Designing an antibody Fv against small, acid-soluble spore protein I

The target is small, acid-soluble spore protein I from Bacilli incertae sedis.

Target sequence: MENISIRKYITDSFKGDNESEIKQAIDDTIKEGLEEALPGLGVFMEIIWNNASDELKKELLEILKAHLN

Starting Fv, numbered sequentially along each chain: VH: EVQLVESGGDLVKPGGSLKLSCAASGFTFDYPYDSWVRQTPDKRLEWVATIRYDGSRIYYPDTVKGRFTISRDNAKNTLYLQMSSLKSEDTAMYYCTRSVFSYERLILSMEYWGQGTSVTVSS VL: NIMMTQSPSSLAVSAGEKVTMNCKSSQSIKKKLGGLGSVAWYQQKPGQSPKLLIYWTWARYSGVPDRFTGSGSGTDFTLTISSVQTEDLAVYYCHQFSSLSNQTFGGGTKLEIK

Backbone model:
Amino acid sequence: MENISIRKYITDSFKGDNESEIKQAIDDTIKEGLEEALPGLGVFMEIIWNNASDELKKELLEILKAHLN
Amino acid sequence: EVQLVESGGDLVKPGGSLKLSCAASGFTFDYPYDSWVRQTPDKRLEWVATIRYDGSRIYYPDTVKGRFTISRDNAKNTLYLQMSSLKSEDTAMYYCTRSVFSYERLILSMEYWGQGTSVTVSS
Amino acid sequence: NIMMTQSPSSLAVSAGEKVTMNCKSSQSIKKKLGGLGSVAWYQQKPGQSPKLLIYWTWARYSGVPDRFTGSGSGTDFTLTISSVQTEDLAVYYCHQFSSLSNQTFGGGTKLEIK
Repeated sequence: MENISIRKYITDSFKGDNESEIKQAIDDTIKEGLEEALPGLGVFMEIIWNNASDELKKELLEILKAHLN
Repeated sequence: EVQLVESGGDLVKPGGSLKLSCAASGFTFDYPYDSWVRQTPDKRLEWVATIRYDGSRIYYPDTVKGRFTISRDNAKNTLYLQMSSLKSEDTAMYYCTRSVFSYERLILSMEYWGQGTSVTVSS
Repeated sequence: NIMMTQSPSSLAVSAGEKVTMNCKSSQSIKKKLGGLGSVAWYQQKPGQSPKLLIYWTWARYSGVPDRFTGSGSGTDFTLTISSVQTEDLAVYYCHQFSSLSNQTFGGGTKLEIK
């Protein structure tokens, strides 16, 4: 396989972007709603989860549980 | 080996109709997007239509909206472009393209191209 | 509705020289997480169909030599060939891919080898 991994692809593309640029990319991606964009959102979620405090993880889980009915 | 082969190009008069076909073979990846791209005599490239493999998303530029219809027959592994109300500016080489998506590859750009089929719209 | 202006329209260089070609968009191309909001580059050799060289603005497609480099952001995008080879004779097209419904090719840059 000569193509780069999705993790490297996403992280390299957003290296050095500020919070506003990252937020815009998330919002625009969700607004467009393509199934093919879910892995990219997944990479961001993985980064958040691997670096979040236990308290923040609890808050995220409460949001997920409230909406996975 | 992956392959895309276009057919159905012809000489037609303005106002006429034509249906192009693109036969796909050798693809093993899930969830492709297929497109038609045309190359006009001055060698400019123009995107014409895009369809998701399951038909759930279809897109056209304003230049062909209402005149062209992209469709698929998944049982035949074939992509179509139905063209109507043809104009002289529709004269071009028409390529079909495929973008094959997988969770390990994030490529939606036009990854595979056929050899093209020629359409001429002339009085 | 996003215009892509490609420059130069043509150039001729000797083998081994560095080549830079540009695309300028009429509006900022903003990144999305699904590979959209980016610029791709295609190579079309004489008598052949276009081939993908660069996707996601900077990523080389499978089998593309390291001498090809894509870069840029916002409205300004470049393709650089660090040491041109005789087989690089082609027309090069940029393609903006803001969304599945918003795609535009540049007019092309013809590269000739002296």

The structures and binding effects described here are a prediction model's estimates, plausible perhaps, but never measured.

1. What happens with tryptophan in place of VH Leu106, glutamate in place of VL Gly34 and phenylalanine in place of VL Gly35? The leucine rests on target Ile6, while the glycines graze target Glu36, Ala37 and Tyr9. The design scores far below the starting Fv, which remains the template. No reliable binding arrangement emerges. Three larger side chains may crowd the interface, but none can be singled out.

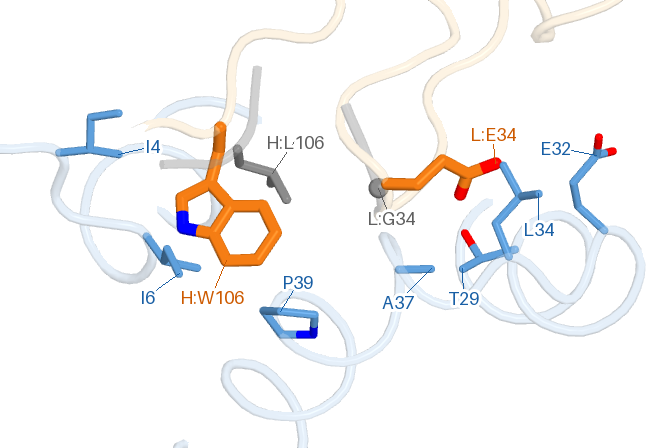
Tryptophan in place of VH Leu106 and glutamate in place of VL Gly34 near target Ile6, Leu34 and Ala37, with old side chains gray, new ones orange and the target blue. Throughout, dashed lines are the polar contacts of just the one model drawn; the discussion ignores those that don't recur across predictions.

2. How about arginine in place of VL Lys32 and tyrosine in place of VL Leu100? The lysine lies against target Asp28 and forms a salt bridge with Glu32; the leucine meets target Leu34. The pair is predicted to impair binding and is dropped. Both keep their contacts, and arginine adds target Thr29, but VH Arg57 loses its hydrogen bond to the backbone of target Gly33. Perhaps the extra bulk shifts this patch.

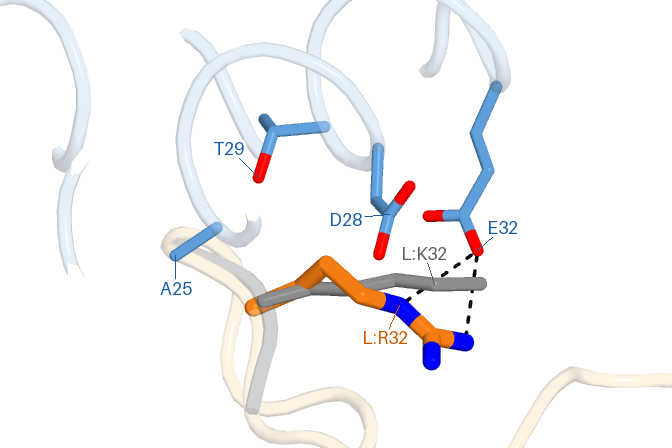
Arginine in place of VL Lys32, beside target Asp28, Thr29 and Glu32.

3. What comes of asparagine in place of VH Leu108, which touches target Glu36, and glutamine in place of VL Tyr61, which has no lasting target contact? The swaps are predicted to be neutral, so the template stands. Neither new residue engages the target, and VH Tyr103 leaves target Pro39. The lost contacts seem to contribute little.

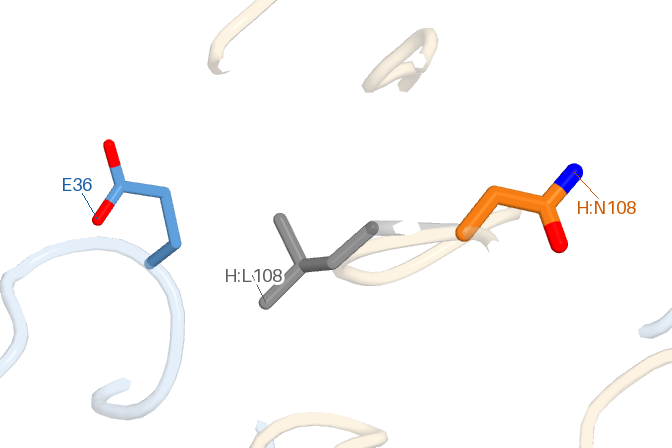
Asparagine in place of VH Leu108, with target Glu36.

4. What about isoleucine in place of VH Leu106, next to target Ile6, with glutamate in place of VL Gly34, which skims target Glu36 and Ala37? This design is predicted to bind more tightly and becomes the template. Isoleucine keeps the Ile6 contact, glutamate settles against target Leu34, Glu36 and Ala37, and VL Leu36 gains target Glu32, though VL Leu33 loses target Ile26. Glutamate may fill space that glycine leaves empty, despite the nearby acids. Evidently it alone does not explain trial 1.

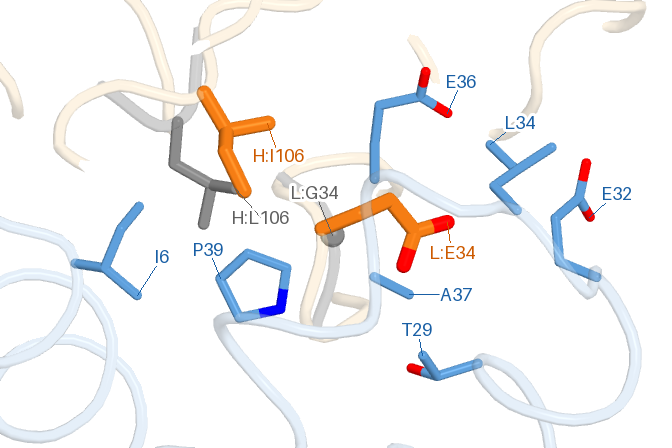
Isoleucine in place of VH Leu106 and glutamate in place of VL Gly34, with target Ile6, Leu34, Glu36 and Ala37.

5. What follows from isoleucine in place of VH Phe101 and phenylalanine in place of VL Leu33? The first position contacts target Glu36 and Pro39. The second nestles among target Ile10, Phe14, Thr29, Gly40, Leu41 and Phe44, its backbone hydrogen-bonded to Thr29. The swaps are predicted to be severely deleterious and are discarded. The complex cannot be modelled with confidence. A rigid ring may not fit leucine's pocket, though losing the VH ring could also matter.

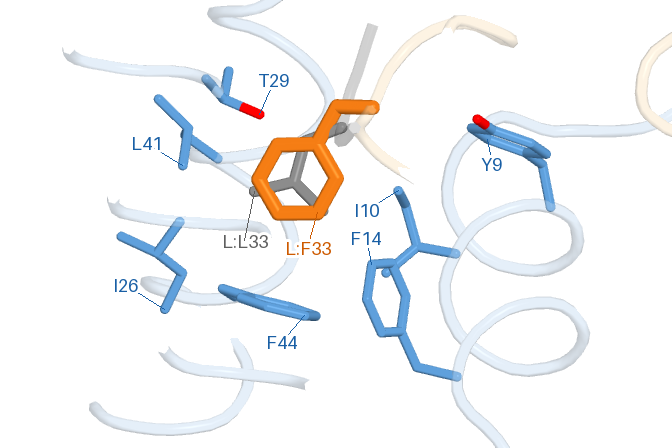
Phenylalanine in place of VL Leu33, among target Ile10, Phe14, Thr29, Leu41 and Phe44.

6. How does the Fv fare with glycine in place of VL Glu34 and aspartate in place of VL Ser38? The glutamate covers target Leu34, Glu36 and Ala37; the serine has no stable partner on the target. The design scores below the template and is set aside. Aspartate hydrogen-bonds to target Tyr9, but glycine gives up most of glutamate's packing, and VL Leu36 loses target Glu32. This suggests the glutamate is useful, although aspartate's charge may carry its own cost.

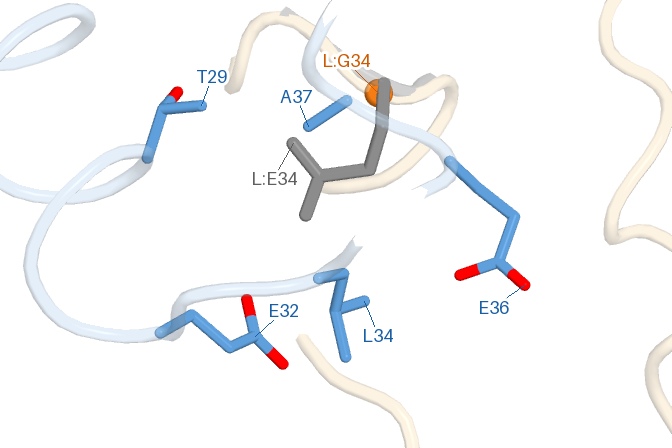
Glycine in place of VL Glu34, near target Leu34, Glu36 and Ala37.

7. And arginine in place of VL Lys30, which brushes target Gln24, with asparagine in place of the unengaged VL Ser38? Together they are predicted to improve binding, and both enter the template. Arginine lies against Gln24 and forms a salt bridge with target Asp28, while asparagine hydrogen-bonds to target Tyr9. VL Lys32 gains target Thr29, and VH Leu108 loosens from target Glu36. Arginine's reach and asparagine's uncharged hydrogen bond could both suit this acidic surface.

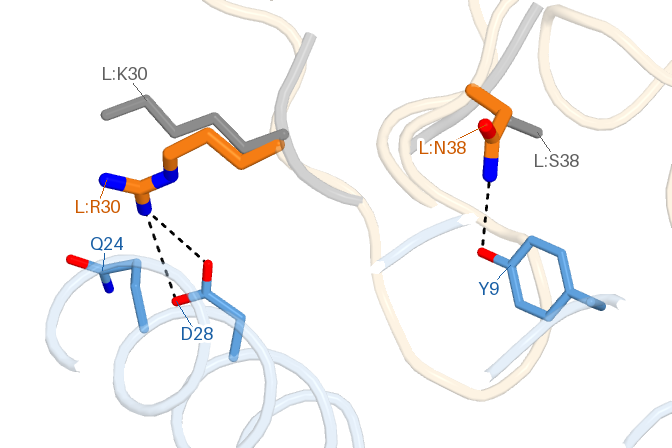
Arginine in place of VL Lys30 and asparagine in place of VL Ser38, with target Tyr9, Gln24 and Asp28.

8. What do histidine in place of VH Glu104 and tyrosine in place of VL Arg30 do? The glutamate grazes target Ile4, Ser5 and Ile6; the arginine engages target Gln24 and Asp28. The variant is predicted to bind more weakly and is not kept. Histidine stays peripheral, and tyrosine retains only Gln24. VL Tyr55 and Trp56 find new contacts, but VL Lys32 and Asn38 lose hydrogen bonds to target Tyr9. Those losses and the missing salt bridge are plausible causes.

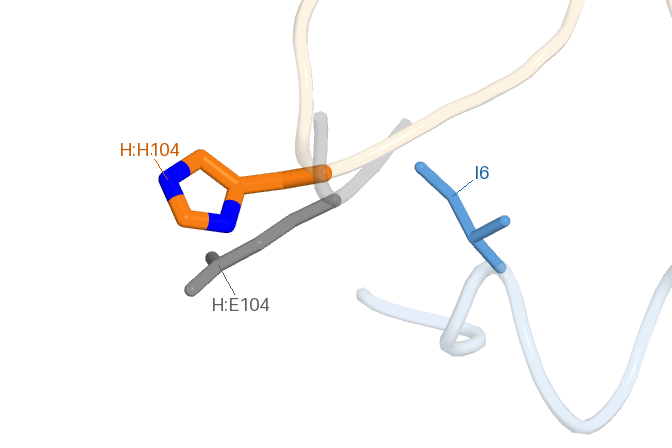
Histidine in place of VH Glu104, near target Ile6.

9. What of tyrosine in place of VH Arg57, lysine in place of VL Leu36 and valine in place of VL Tyr55? The arginine hydrogen-bonds to target Gly33 and touches Leu34, the leucine skims target Glu32 and Leu34, and the framework tyrosine skims target Ile4. The set is predicted to be very harmful, leaving the template unchanged. Lysine forms a salt bridge with Glu32, but the Gly33 bond disappears, and VL Glu34 leaves target Leu34 and sits near the like-charged Glu32. That repulsion may contribute.

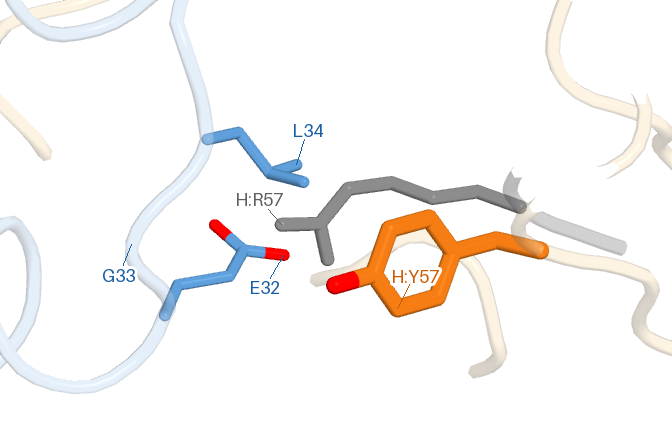
Tyrosine in place of VH Arg57, beside target Glu32, Gly33 and Leu34.

10. What results from aspartate in place of VL Arg30 and arginine in place of VL Lys32? These form salt bridges with target Asp28 and Glu32, respectively. The pair is predicted to be deleterious and goes no further. The new arginine keeps the Glu32 bridge and hydrogen-bonds to the Asp28 backbone, but aspartate makes no steady target contact. Trading attraction to Asp28 for a like charge probably outweighs the added bond.

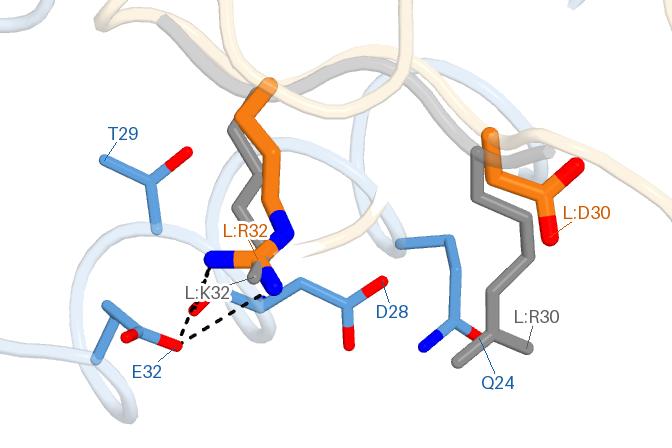
Aspartate in place of VL Arg30 and arginine in place of VL Lys32, with target Gln24, Asp28 and Glu32.

11. What changes with phenylalanine in place of VH Ile106, against target Ile6, and glycine in place of VH Leu108, at the fringe of target Glu36? The design scores about level with the template, which is retained. The ring reaches both Ile6 and target Tyr9, and VH Ile107 takes up Glu36, while VH Arg57 loses its Gly33 bond. Gains and losses may cancel, and VH Leu108 again looks dispensable.

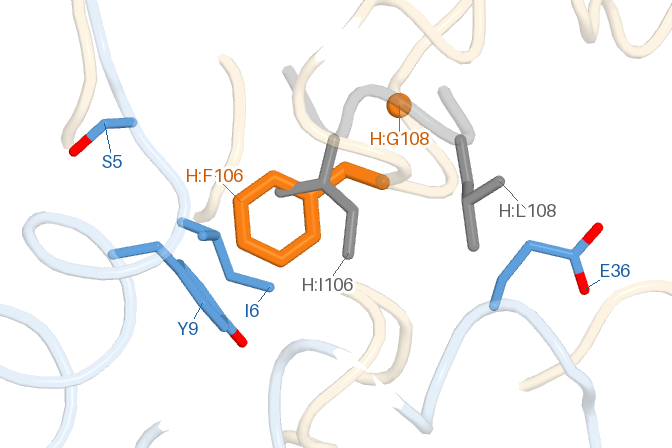
Phenylalanine in place of VH Ile106 and glycine in place of VH Leu108, with target Ile6, Tyr9 and Glu36.

12. Where do lysine in place of VL Arg30 and tyrosine in place of VL Trp58 lead? The arginine pairs with target Asp28; the tryptophan spans target Ile4, Tyr9 and Asp12 and hydrogen-bonds to Ser13. The swaps are predicted to impair binding, so neither stays. Lysine keeps only target Gln24, and tyrosine only Asp12. Each preserves the general chemistry but seems to lack the reach or breadth of the residue it replaces.

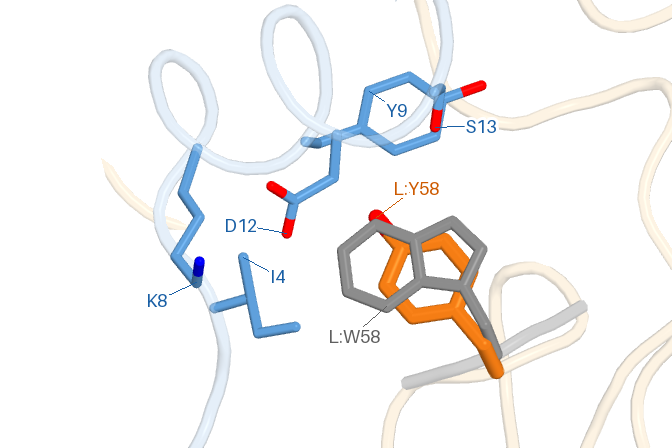
Tyrosine in place of VL Trp58, with target Ile4, Tyr9, Asp12 and Ser13.

13. What is the effect of isoleucine in place of both VH Leu108, which grazes target Glu36, and VL Leu100, which rests on target Leu34? The design is predicted to bind more weakly, and the template holds. VH Ile108 makes no lasting contact, and VL Ile100 only brushes target Glu32 and Leu34. Since other swaps at VH 108 appear harmless, the likelier cause is a poorer fit of the branched isoleucine at VL 100.

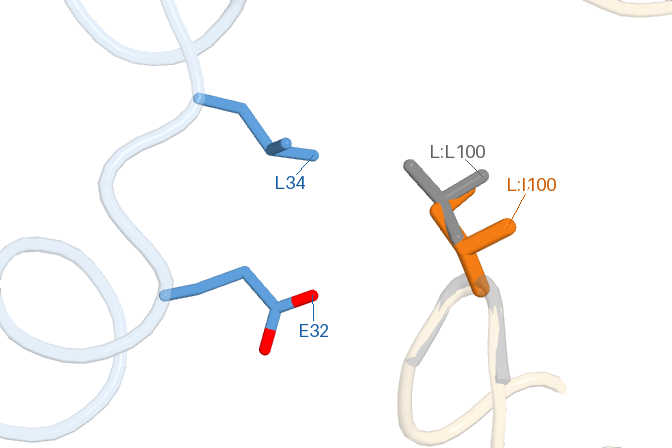
Isoleucine in place of VL Leu100, near target Glu32 and Leu34.

14. How do isoleucine in place of VH Tyr59, leucine in place of VH Glu104 and serine in place of VH Ile107 play out? The tyrosine skims target Leu34, the glutamate skims target Ile4 to Ile6, and the isoleucine has no steady target contact. The trio scores below the template and is dropped. Leucine meets target Asn3 and forms a backbone hydrogen bond with Ile4, but VL Lys32 and Trp58 lose their bonds to target Tyr9 and Ser13. Gripping the target's N-terminal end this way may disturb the neighboring helix.

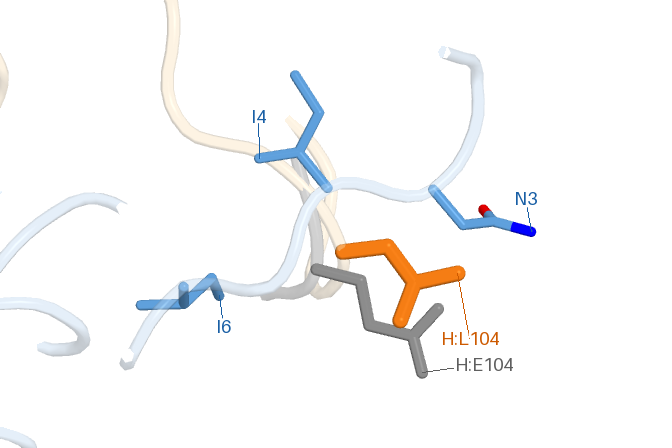
Leucine in place of VH Glu104, with target Asn3, Ile4 and Ile6.

15. What happens with asparagine in place of VH Arg57, methionine in place of VL Tyr55 and tyrosine in place of VL Ser62? The arginine holds target Gly33 and Leu34, the tyrosine grazes target Ile4, and the serine grazes target Met1. The swaps are predicted to be beneficial, and all three are kept. Asparagine lets go of the target and VL Trp58 loses target Tyr9, but VL Met55, VL Tyr62 and VH Ile107 now gather around Ile4. This hydrophobic cluster plausibly drives the gain, and the Gly33 bond appears nonessential.

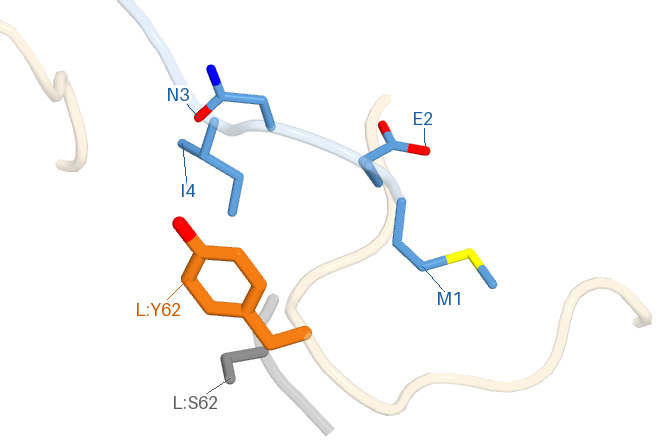
Tyrosine in place of VL Ser62, beside target Met1 and Ile4.

The best design, from trial 15, carries VH Asn57 and Ile106 with VL Arg30, Glu34, Asn38, Met55 and Tyr62. Its interface is modelled confidently, and it scores far above the starting Fv.

Final sequence: VH: EVQLVESGGDLVKPGGSLKLSCAASGFTFDYPYDSWVRQTPDKRLEWVATIRYDGSNIYYPDTVKGRFTISRDNAKNTLYLQMSSLKSEDTAMYYCTRSVFSYERIILSMEYWGQGTSVTVSS VL: NIMMTQSPSSLAVSAGEKVTMNCKSSQSIRKKLEGLGNVAWYQQKPGQSPKLLIMWTWARYYGVPDRFTGSGSGTDFTLTISSVQTEDLAVYYCHQFSSLSNQTFGGGTKLEIK

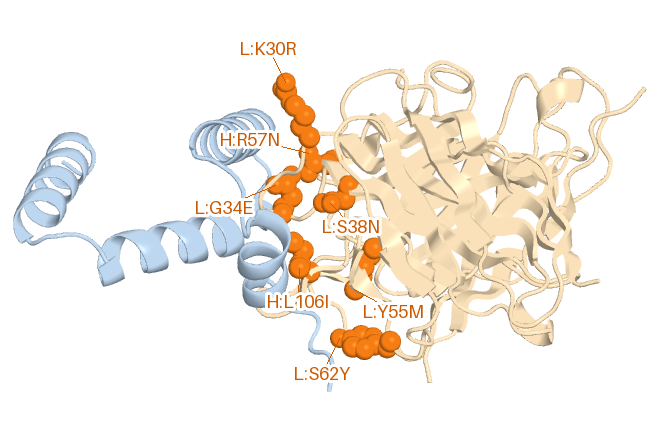
The final complex, with the target pale blue, the Fv pale orange and side chains that differ from the start as orange spheres.

What does this target want from a binder? The predictions favor leucine at VL 33, in the pocket lined by target Ile10, Phe14, Leu41 and Phe44. Around it they favor positive charges: VL Arg30, Lys31 and Lys32 pair with target Asp28, Asp17 and Glu32, respectively. Target Glu36 is held by VH Tyr33, Arg52 and Phe101 and by VL Glu34, which also joins VL Leu100 against target Leu34. The other side of the site suits hydrophobic groups, with VL Met55, Trp56, Tyr62 and VH Ile107 at target Ile4, and VH Ile106 at Ile6. VL Asn38 and Trp58 supply hydrogen bonds to target Tyr9 and Ser13.

The predictions caution against replacing VL Arg30, shrinking VL Trp58, putting arginine at VL 32, altering VL Leu100 or introducing rings at VL 33 and 35. Every trial combines swaps, so these preferences remain inferences.